The target is a peptidase A2 domain-containing protein from an unclassified Candidatus Omnitrophota bacterium.

Target sequence: MGRSRAPRRPSTSSPRAERGTRREAGRRLTFHYLKDAQGRAAPIVYLQVWTGNRWLYLQAYVDSGASWSVFHADVAQLLRLKLSKRTRRYMALGNGSIIPVSLHRLRVRFAGQEFTVPVGFSDALHVGFNLLGRAGFFDRFVMSFNDRTKTLTVTPLVR

Starting binder: EEDITQYEMFFKEYPKSFKENLKELKALIKLFKKLKKKKSSDKDIKEVKKEIKFLIKFLIYDLKIFFKFLKDYLKSQ

Predicted starting complex, target first:
């Protein structure tokens, strides 16, 4: 498994990873499904990514078939990330396709918690959404998908 | 245990974030004008101009995501 080195810590006062995660141990959050491009209800959520000096909001499809989260290369521009061949990895998606990604560690806010996760960036991601994958998310939260109620329930794993 | 929605978290945080970004844009424009009046180097002026252009691009994206979020919220009501 290849690893990109985390960028040097910015000189501005940035939130530390996992700061604030202790406010509501065991707290459950419910995300109502949002509509995909075909108008179908799907487990699409909003989250925030730290850019070094501000938070960036984005949507992602919660995809247990993806080993890592995959964001469109356009997002990397807003994060001022340099996508290079040296951070390139190849990743299998839930549909079986293999795409090249540039792997980076990002600080995120999701479900009321702040932490760092690996994210692959790719211009070969041809779906209309970013993907929120297993690494750093499914090992931090129990994810419960309820298609009858059209909800995703996210429960932190308490240590 | 309490359930909260992604809408509640967004409405709490977004106005604060947007206000901070606008404050930064105003400060950059003020700096640009100051550098122009002092006839600072072309390199320094070009660098501040690049930062203004980037922040405008960011704010345009940020506003688009806000309107998408608002549209999603209204449909959920």
């Amino acid at each position: 498994m290849g690893r990109s080195r985390a960028p040097r810590r910015p000189s501005t006062s940035s939130p530390r990873a996992e700061r604030g995660t202790r406010r509501e141990a065991g707290r459950r959050l419910t995300f109502h499904y949002l509509k995909d491009a075909q108008g179908r209800a799907a487990p699409i959520v909003y989250l925030q990514v730290w850019t070094g000096n501000r938070w960036l909001y984005l949507q992602a499809y919660v995809d247990s078939g993806a080993s890592w989260s995959v964001f469109h290369a356009d997002v990397a521009q807003l994060l001022r990330l340099k996508l290079s061949k040296r951070t390139r990895r190849y990743m299998a998606l839930g549909n079986g396709s293999i795409i090249p990604v540039s792997l980076h560690r990002l600080r995120v806010r999701f479900a009321g918690q702040e932490f760092t996760v690996p994210v692959g960036f790719s211009d070969a991601l041809h779906v209309g959404f970013n993907l929120l994958g297993r690494a750093g998310f499914f090992d931090r939260f129990v994810m419960s998908f309820n298609d009858r109620t059209k909800t995703l329930t996210v429960t932190p794993l308490v240590r | 245990e309490e359930d909260i929605t992604q809408y509640e978290m967004f409405f709490k945080e977004y106005p604060k974030s947007f206000k901070e970004n606008l404050k930064e844009l105003k400060a950059l424009i003020k700096l640009f004008k100051k550098l122009k009046k002092k006839k600072s180097s072309d390199k320094d002026i070009k660098e501040v101009k690049k930062e203004i252009k980037f922040l405008i691009k960011f704010l345009i994206y940020d506003l688009k995501i806000f309107f998408k979020f608002l549209k999603d919220y209204l449909k959920s009501q």

All structures and outcomes described here were predicted by computation, and none was measured.

## Mutant 1

The binder was changed by M9F/E24D/D44E/V48T. In its first helix, M9 had rested against target L29 and E24 had formed a salt bridge with target R54, while D44 and V48, in the second helix, had no lasting contact.

What followed was stronger predicted binding, and this mutant became the parent sequence. F9 lay against target Q48, D24 kept the salt bridge, and binder I65 reached target L58. Positions 44 and 48 stayed clear of the target. The larger ring at 9 may have helped, but the four swaps were not tested separately.

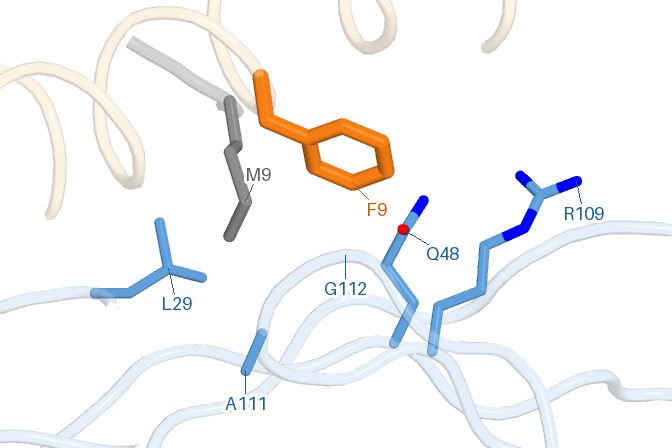
M9F near target L29 and Q48, with the old side chain gray, the new one orange and target residues blue. The close-ups each come from a single predicted structure, whose polar contacts are dashed; some don't hold up in repeat predictions, and the text doesn't count them.

## Mutant 2

E51K/F54M/K57E/Y61E altered the second helix. E51 had paired with target R80, F54 had leaned on L78 and R80, and K57 had grazed Q77. Y61 had covered target L56 and L78 and hydrogen-bonded to the Y57 backbone.

This binder was expected to bind far less avidly than the parent sequence. K51 and E57 made no stable contact, M54 kept only target R80, and E61 only L78. Facing an arginine with lysine and putting a carboxylate against leucine were both plausible costs.

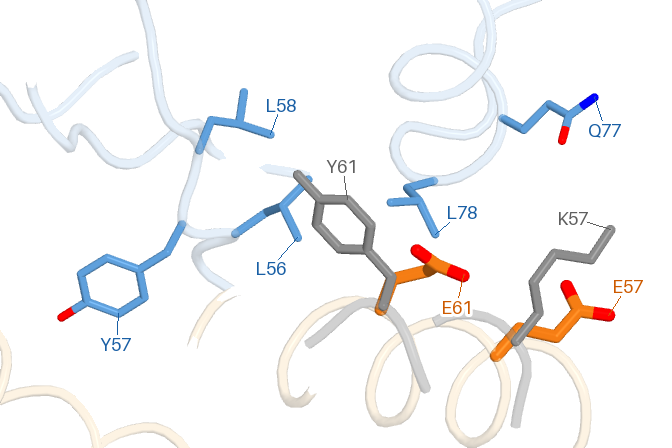
Y61E and K57E with target L56, Y57, Q77 and L78.

## Mutant 3

L55A shortened a second-helix leucine that had only brushed target R54.

Set against the parent sequence, its predicted binding was far inferior. A55 did not reach the target, and binder I65 lost target L58, although binder N21 now lay against R54. These small changes hardly explained the drop. The leucine may have supported the binder's own fold or its neighbors at the interface.

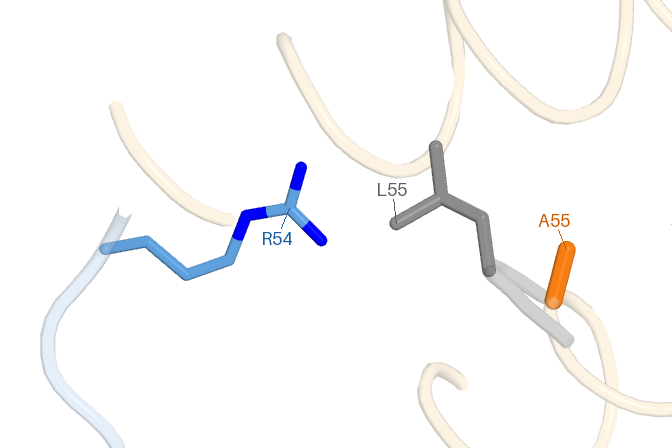
L55A beside target R54.

## Mutant 4

E51N/D62T replaced two second-helix acids, the partner of target R80 and an aspartate at the edge of target Y57.

The pair appeared to impair predicted binding severely, and was dropped. N51 still hydrogen-bonded to R80, without the charge pairing, and T62 skimmed target L56. Binder Y61 gained target L58 but lost its backbone hydrogen bond, while F9 and I65 lost contacts. The missing salt bridge probably contributed, though it need not explain the whole loss.

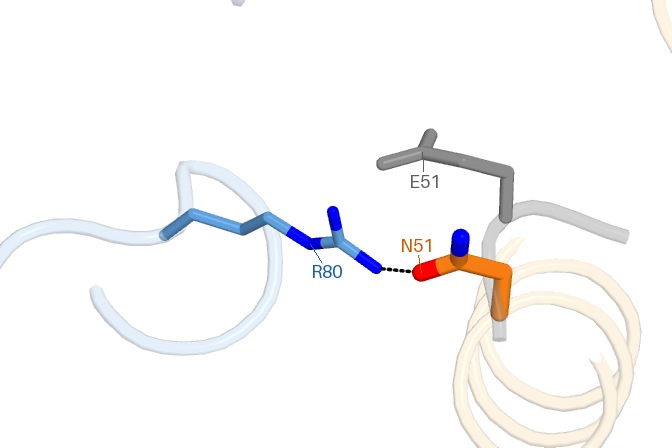
E51N beside target R80.

## Mutant 5

F9Q/F10W/F54S/F58N changed four phenylalanines. F9 had touched target Q48, F10 had touched Y57, and F54 and F58 together had covered target T51, R54, L56, L78 and R80.

The computed result was a large loss of binding, and the binder could not be placed reliably on the target. With no new contacts to read, the likeliest explanation was that small polar residues at 54 and 58 removed too much nonpolar surface.

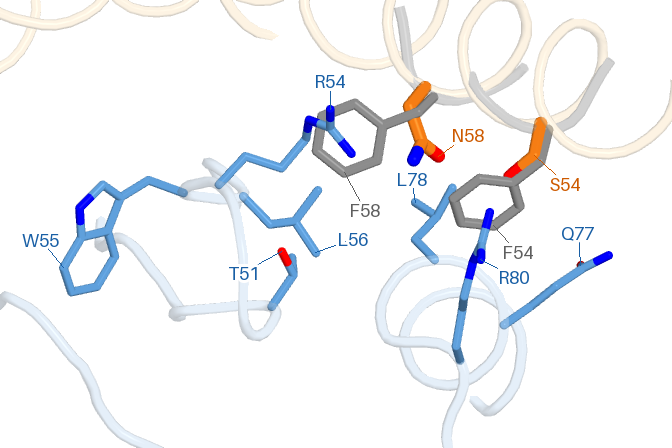
F58N and F54S, laid onto the parent's pose, with target R54, L56, L78 and R80.

## Mutant 6

Y7F/F54W removed the hydroxyl from a first-helix tyrosine that had just reached target L34, and enlarged the ring lying on target L78 and R80.

This mutant was predicted to bind more avidly, and it became the parent sequence. F7 settled against L34. W54 kept both partners, added target T51, N53 and R54, and hydrogen-bonded to the L78 backbone. An indole offers a broad face and an NH donor, which probably suited this site, although Y7F may have shared in the gain.

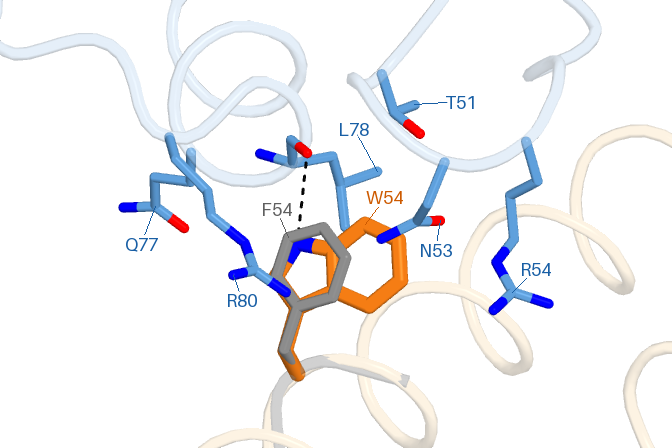
F54W, with the old binder laid onto the new pose, among target T51, N53, R54, L78 and R80.

## Mutant 7

Q6W replaced a first-helix glutamine that had lain against target F31 and hydrogen-bonded to the backbone of I44 and Y46.

Its modelled binding was superior to that of the parent sequence, and the swap was carried forward. W6 contacted target F31, H32, L34, V45 and Y46 and hydrogen-bonded to the H32 backbone. The binder shifted, bringing its T5 to target T30 and F31 and its F9 to Y46, while its F10 left Y57. This single swap suggested that filling the largely nonpolar site was worth more than the glutamine's hydrogen bonds.

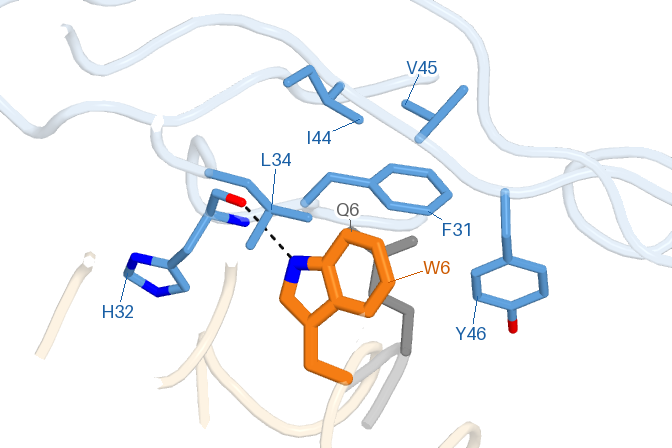
Q6W among target F31, H32, L34, I44, V45 and Y46.

## Mutant 8

F9Y/N21Y/K68R/F69I involved both helices. F9 had lain on target Y46 and Y57, N21 had hydrogen-bonded to R54 and K68 to Q59, and F69 had spanned target L34, V45, Y46, L58 and Q59.

The swaps appeared to weaken predicted binding, so the parent sequence stayed. In a shifted pose, Y9 hydrogen-bonded to target Q48, Y21 leaned on R54, R68 made only glancing contacts, and I69 kept just Y46. Isoleucine probably could not cover what the ring had.

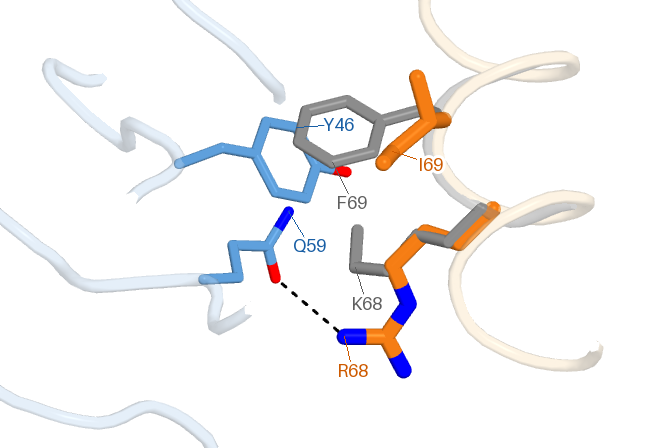
F69I and K68R, with the old binder laid onto the new pose, beside target Y46 and Q59.

## Mutant 9

The second helix was changed by E51S/D62E/D72A/Y73D. E51 had paired with target R80 and D62 had grazed Y57. D72 and Y73 had both touched target L34, with D72 also hydrogen-bonding to Q59.

Predicted binding declined, and the mutant was set aside. E62 gained a hydrogen bond to the target's Y57 backbone, and A72 and D73 still touched L34. However, the R80 salt bridge was gone, as were the hydrogen bonds from binder 68 and 72 to Q59. Those losses may have outweighed the new contacts.

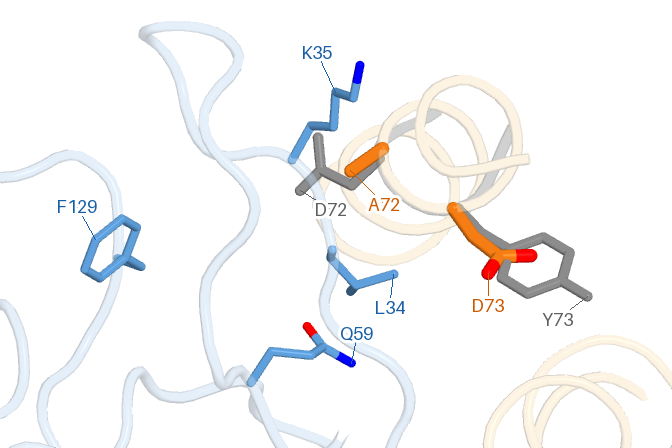
D72A and Y73D near target L34, K35 and Q59.

## Mutant 10

F9L/E13V/F58L/K75F replaced two residues, F9 and E13, that had engaged target Y46 and Y57. F58 had covered target T51, R54, W55 and L56, and K75 had rested on K35.

This binder was expected to be much less avid than the parent sequence. L9 kept only Y57, V13 scarcely reached it, L58 retained only target R54 and L56, and F75 had no steady partner. Being hydrophobic was apparently not enough, since the leucines covered less and valine could not hydrogen-bond to the tyrosines.

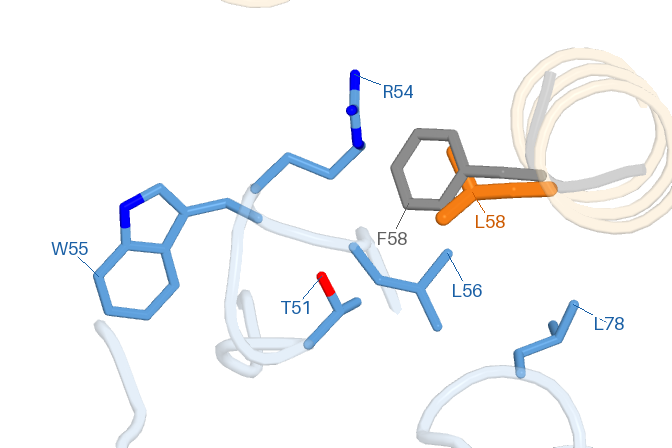
F58L with target T51, R54, W55 and L56.

## Mutant 11

In T5S/Y14F/W54H/L55S, the old T5 had engaged target T30 and F31, and Y14 had touched Y57. W54 had stretched from target T51 to R80, with L55 against R54.

Compared with the parent sequence, computed binding was far poorer. S5 only grazed F31, F14 kept Y57, and S55 lost contact. H54 hydrogen-bonded to target R80 and the Q77 and L78 backbone, but gave up T51, N53 and R54. The smaller ring may have hurt, and so may the loss of L55, given the result with L55A.

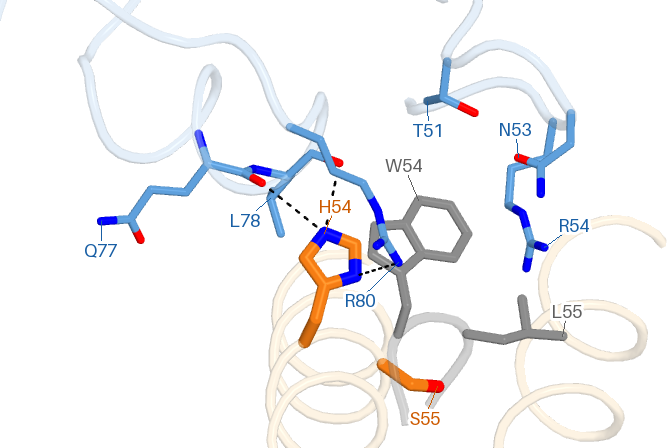
W54H and L55S with target T51, N53, R54, L78 and R80.

## Mutant 12

E13D/E51M/F58I/Y61I changed the glutamates that had bonded to target Y46, Y57 and R80, and the two rings that had shared target L56.

The swaps appeared to damage predicted binding badly, leaving no trustworthy placement of the binder. No single cause could be assigned, but β-branched isoleucines would cover less than the rings and are less favorable in a helix.

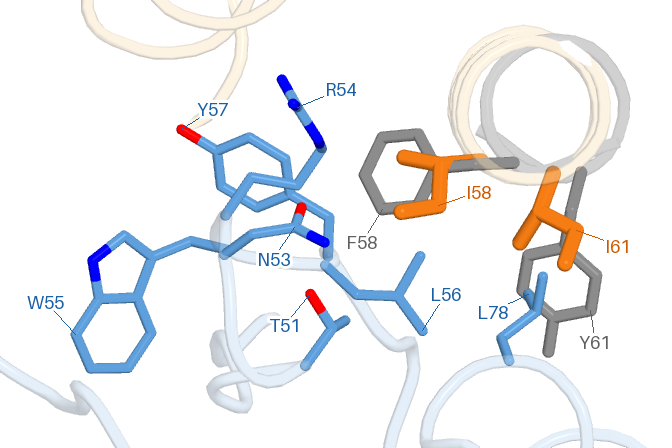
F58I and Y61I, laid onto the parent's pose, with target R54, W55, L56 and L78.

## Mutant 13

The binder was changed by E2D/E13Q/F58Q/F69I. E2, in the N-terminal loop, had no regular partner, and E13 had hydrogen-bonded to target Y46 and Y57. F58 had covered the target around L56, and F69 around Y46.

A steep fall in predicted binding followed, and the pose moved. D2 brushed target R27 and R28, Q13 lost both tyrosines, and I69 touched only Y46 and Y57. Q58 hydrogen-bonded to target T51, N53 and the L78 backbone but left W55 and L56. The new polar contacts seemingly could not make up for the lost aromatic ones.

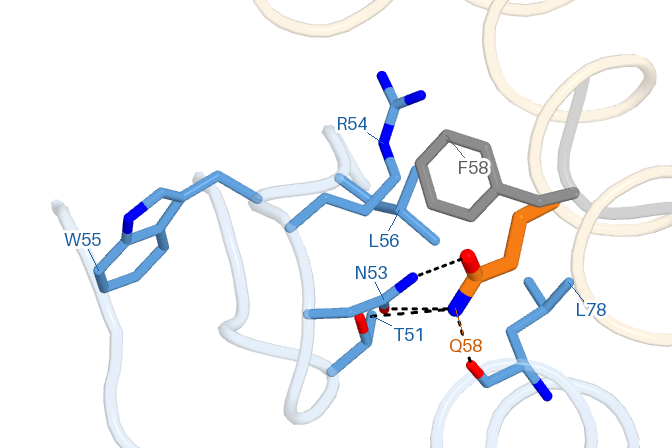
F58Q among target T51, N53, R54, W55, L56 and L78.

## Mutant 14

W54H/I65F replaced the tryptophan spanning target T51, N53, R54 and R80, and a second-helix isoleucine just within reach of target Y57.

This mutant was predicted to bind less avidly than the parent sequence. F65 spread over target Y46, Y57, L58 and Q59, but H54 again held only the L78 and R80 side of its site. Binder T5 also lost target T30 and F31. Either swap could have been responsible, although histidine at 54 had now accompanied a loss twice.

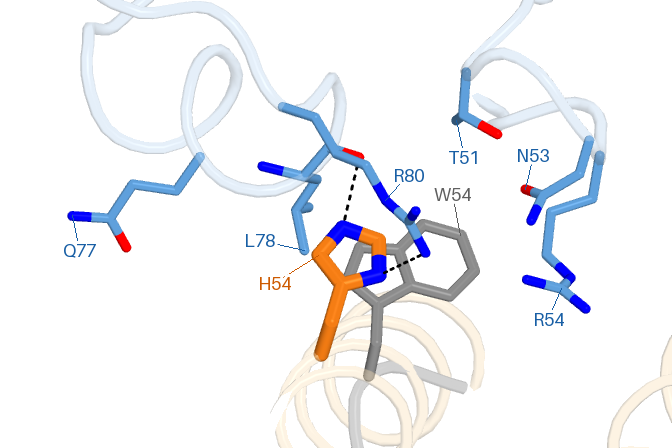
W54H with target T51, N53, R54, L78 and R80.

## Mutant 15

W6S/K68Y exchanged the tryptophan lodged between target F31 and Y46, and the lysine hydrogen-bonded to target Q59.

Its modelled binding was inferior to that of the parent sequence. Y68 stayed against Q59 and hydrogen-bonded to the target's K35 backbone, but S6 made no lasting contact, and the binder shifted. Emptying the site that Q6W had filled was the likely cost.

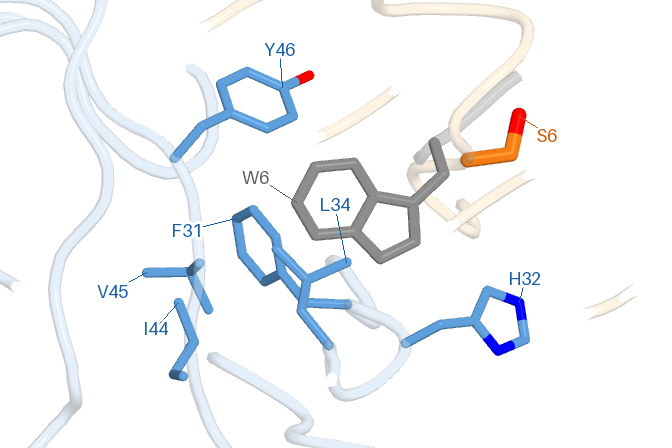
W6S among target F31, H32, L34, V45 and Y46.

## Mutant 16

T5Y/F9P altered the first helix, where T5 had hydrogen-bonded to the target's T30 backbone and touched F31, and F9 had lain on target Y46 and Y57.

These swaps appeared to reduce predicted binding and were not kept. The pose shifted, with Y5 against target H32, P9 out of contact, and binder W6 parted from H32. Proline has neither an aromatic face nor a backbone NH, so it may have disturbed both the interface and the helix.

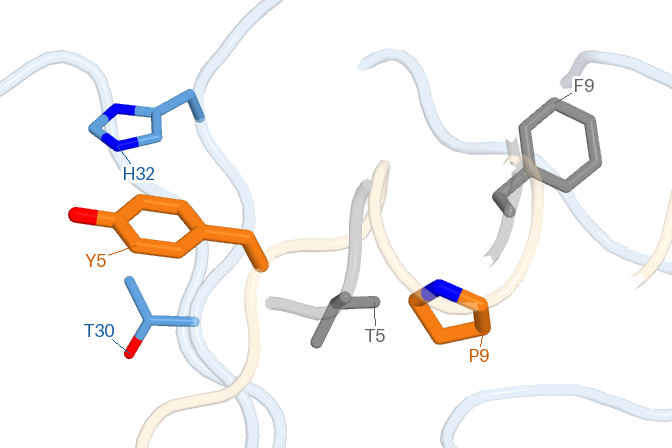
T5Y and F9P, with the old binder laid onto the new pose, near target T30 and H32.

## The final design

The best design was mutant 7, carrying Q6W/Y7F/M9F/E24D/D44E/V48T/F54W. It had a confidently modelled interface and was predicted to bind far better than the starting binder.

Final binder: EEDITWFEFFFKEYPKSFKENLKDLKALIKLFKKLKKKKSSDKEIKETKKEIKWLIKFLIYDLKIFFKFLKDYLKSQ

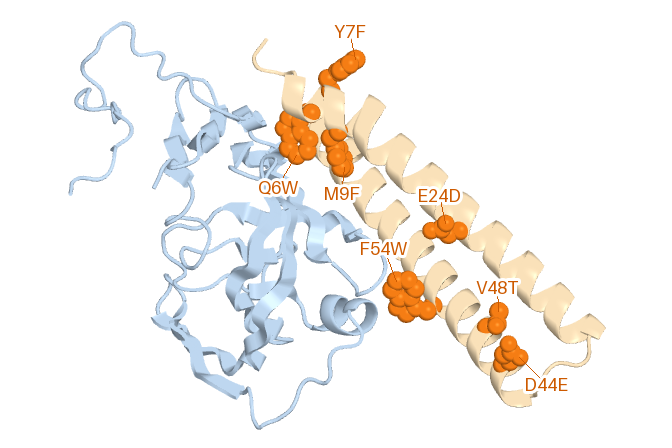
The whole final complex, with the target pale blue, the binder pale orange and the side chains that differ from the start as orange spheres.

The predictions favored large aromatic side chains on two patches of the target. On the first, binder W6 filled the site formed by target F31, H32, L34, V45 and Y46, with binder F9 and F69 nearby on Y46. On the second, binder W54, F58 and Y61 covered target T51 to L58, together with L78 and R80. Binder L55 also mattered, despite its modest contact. Only Q6W and L55A were tested alone, so the other preferences were inferred from combined swaps.

Around these rings, the favored designs kept acids at binder 24 and 51 for target R54 and R80, glutamate at 13 for the two tyrosines, and hydrogen-bonding side chains at 68 and 72 for target Q59.

The predictions argued against shrinking L55, removing or reversing the charge at 51, putting proline in the first helix, and trading the main rings for smaller aliphatic or polar residues, even when those made new hydrogen bonds.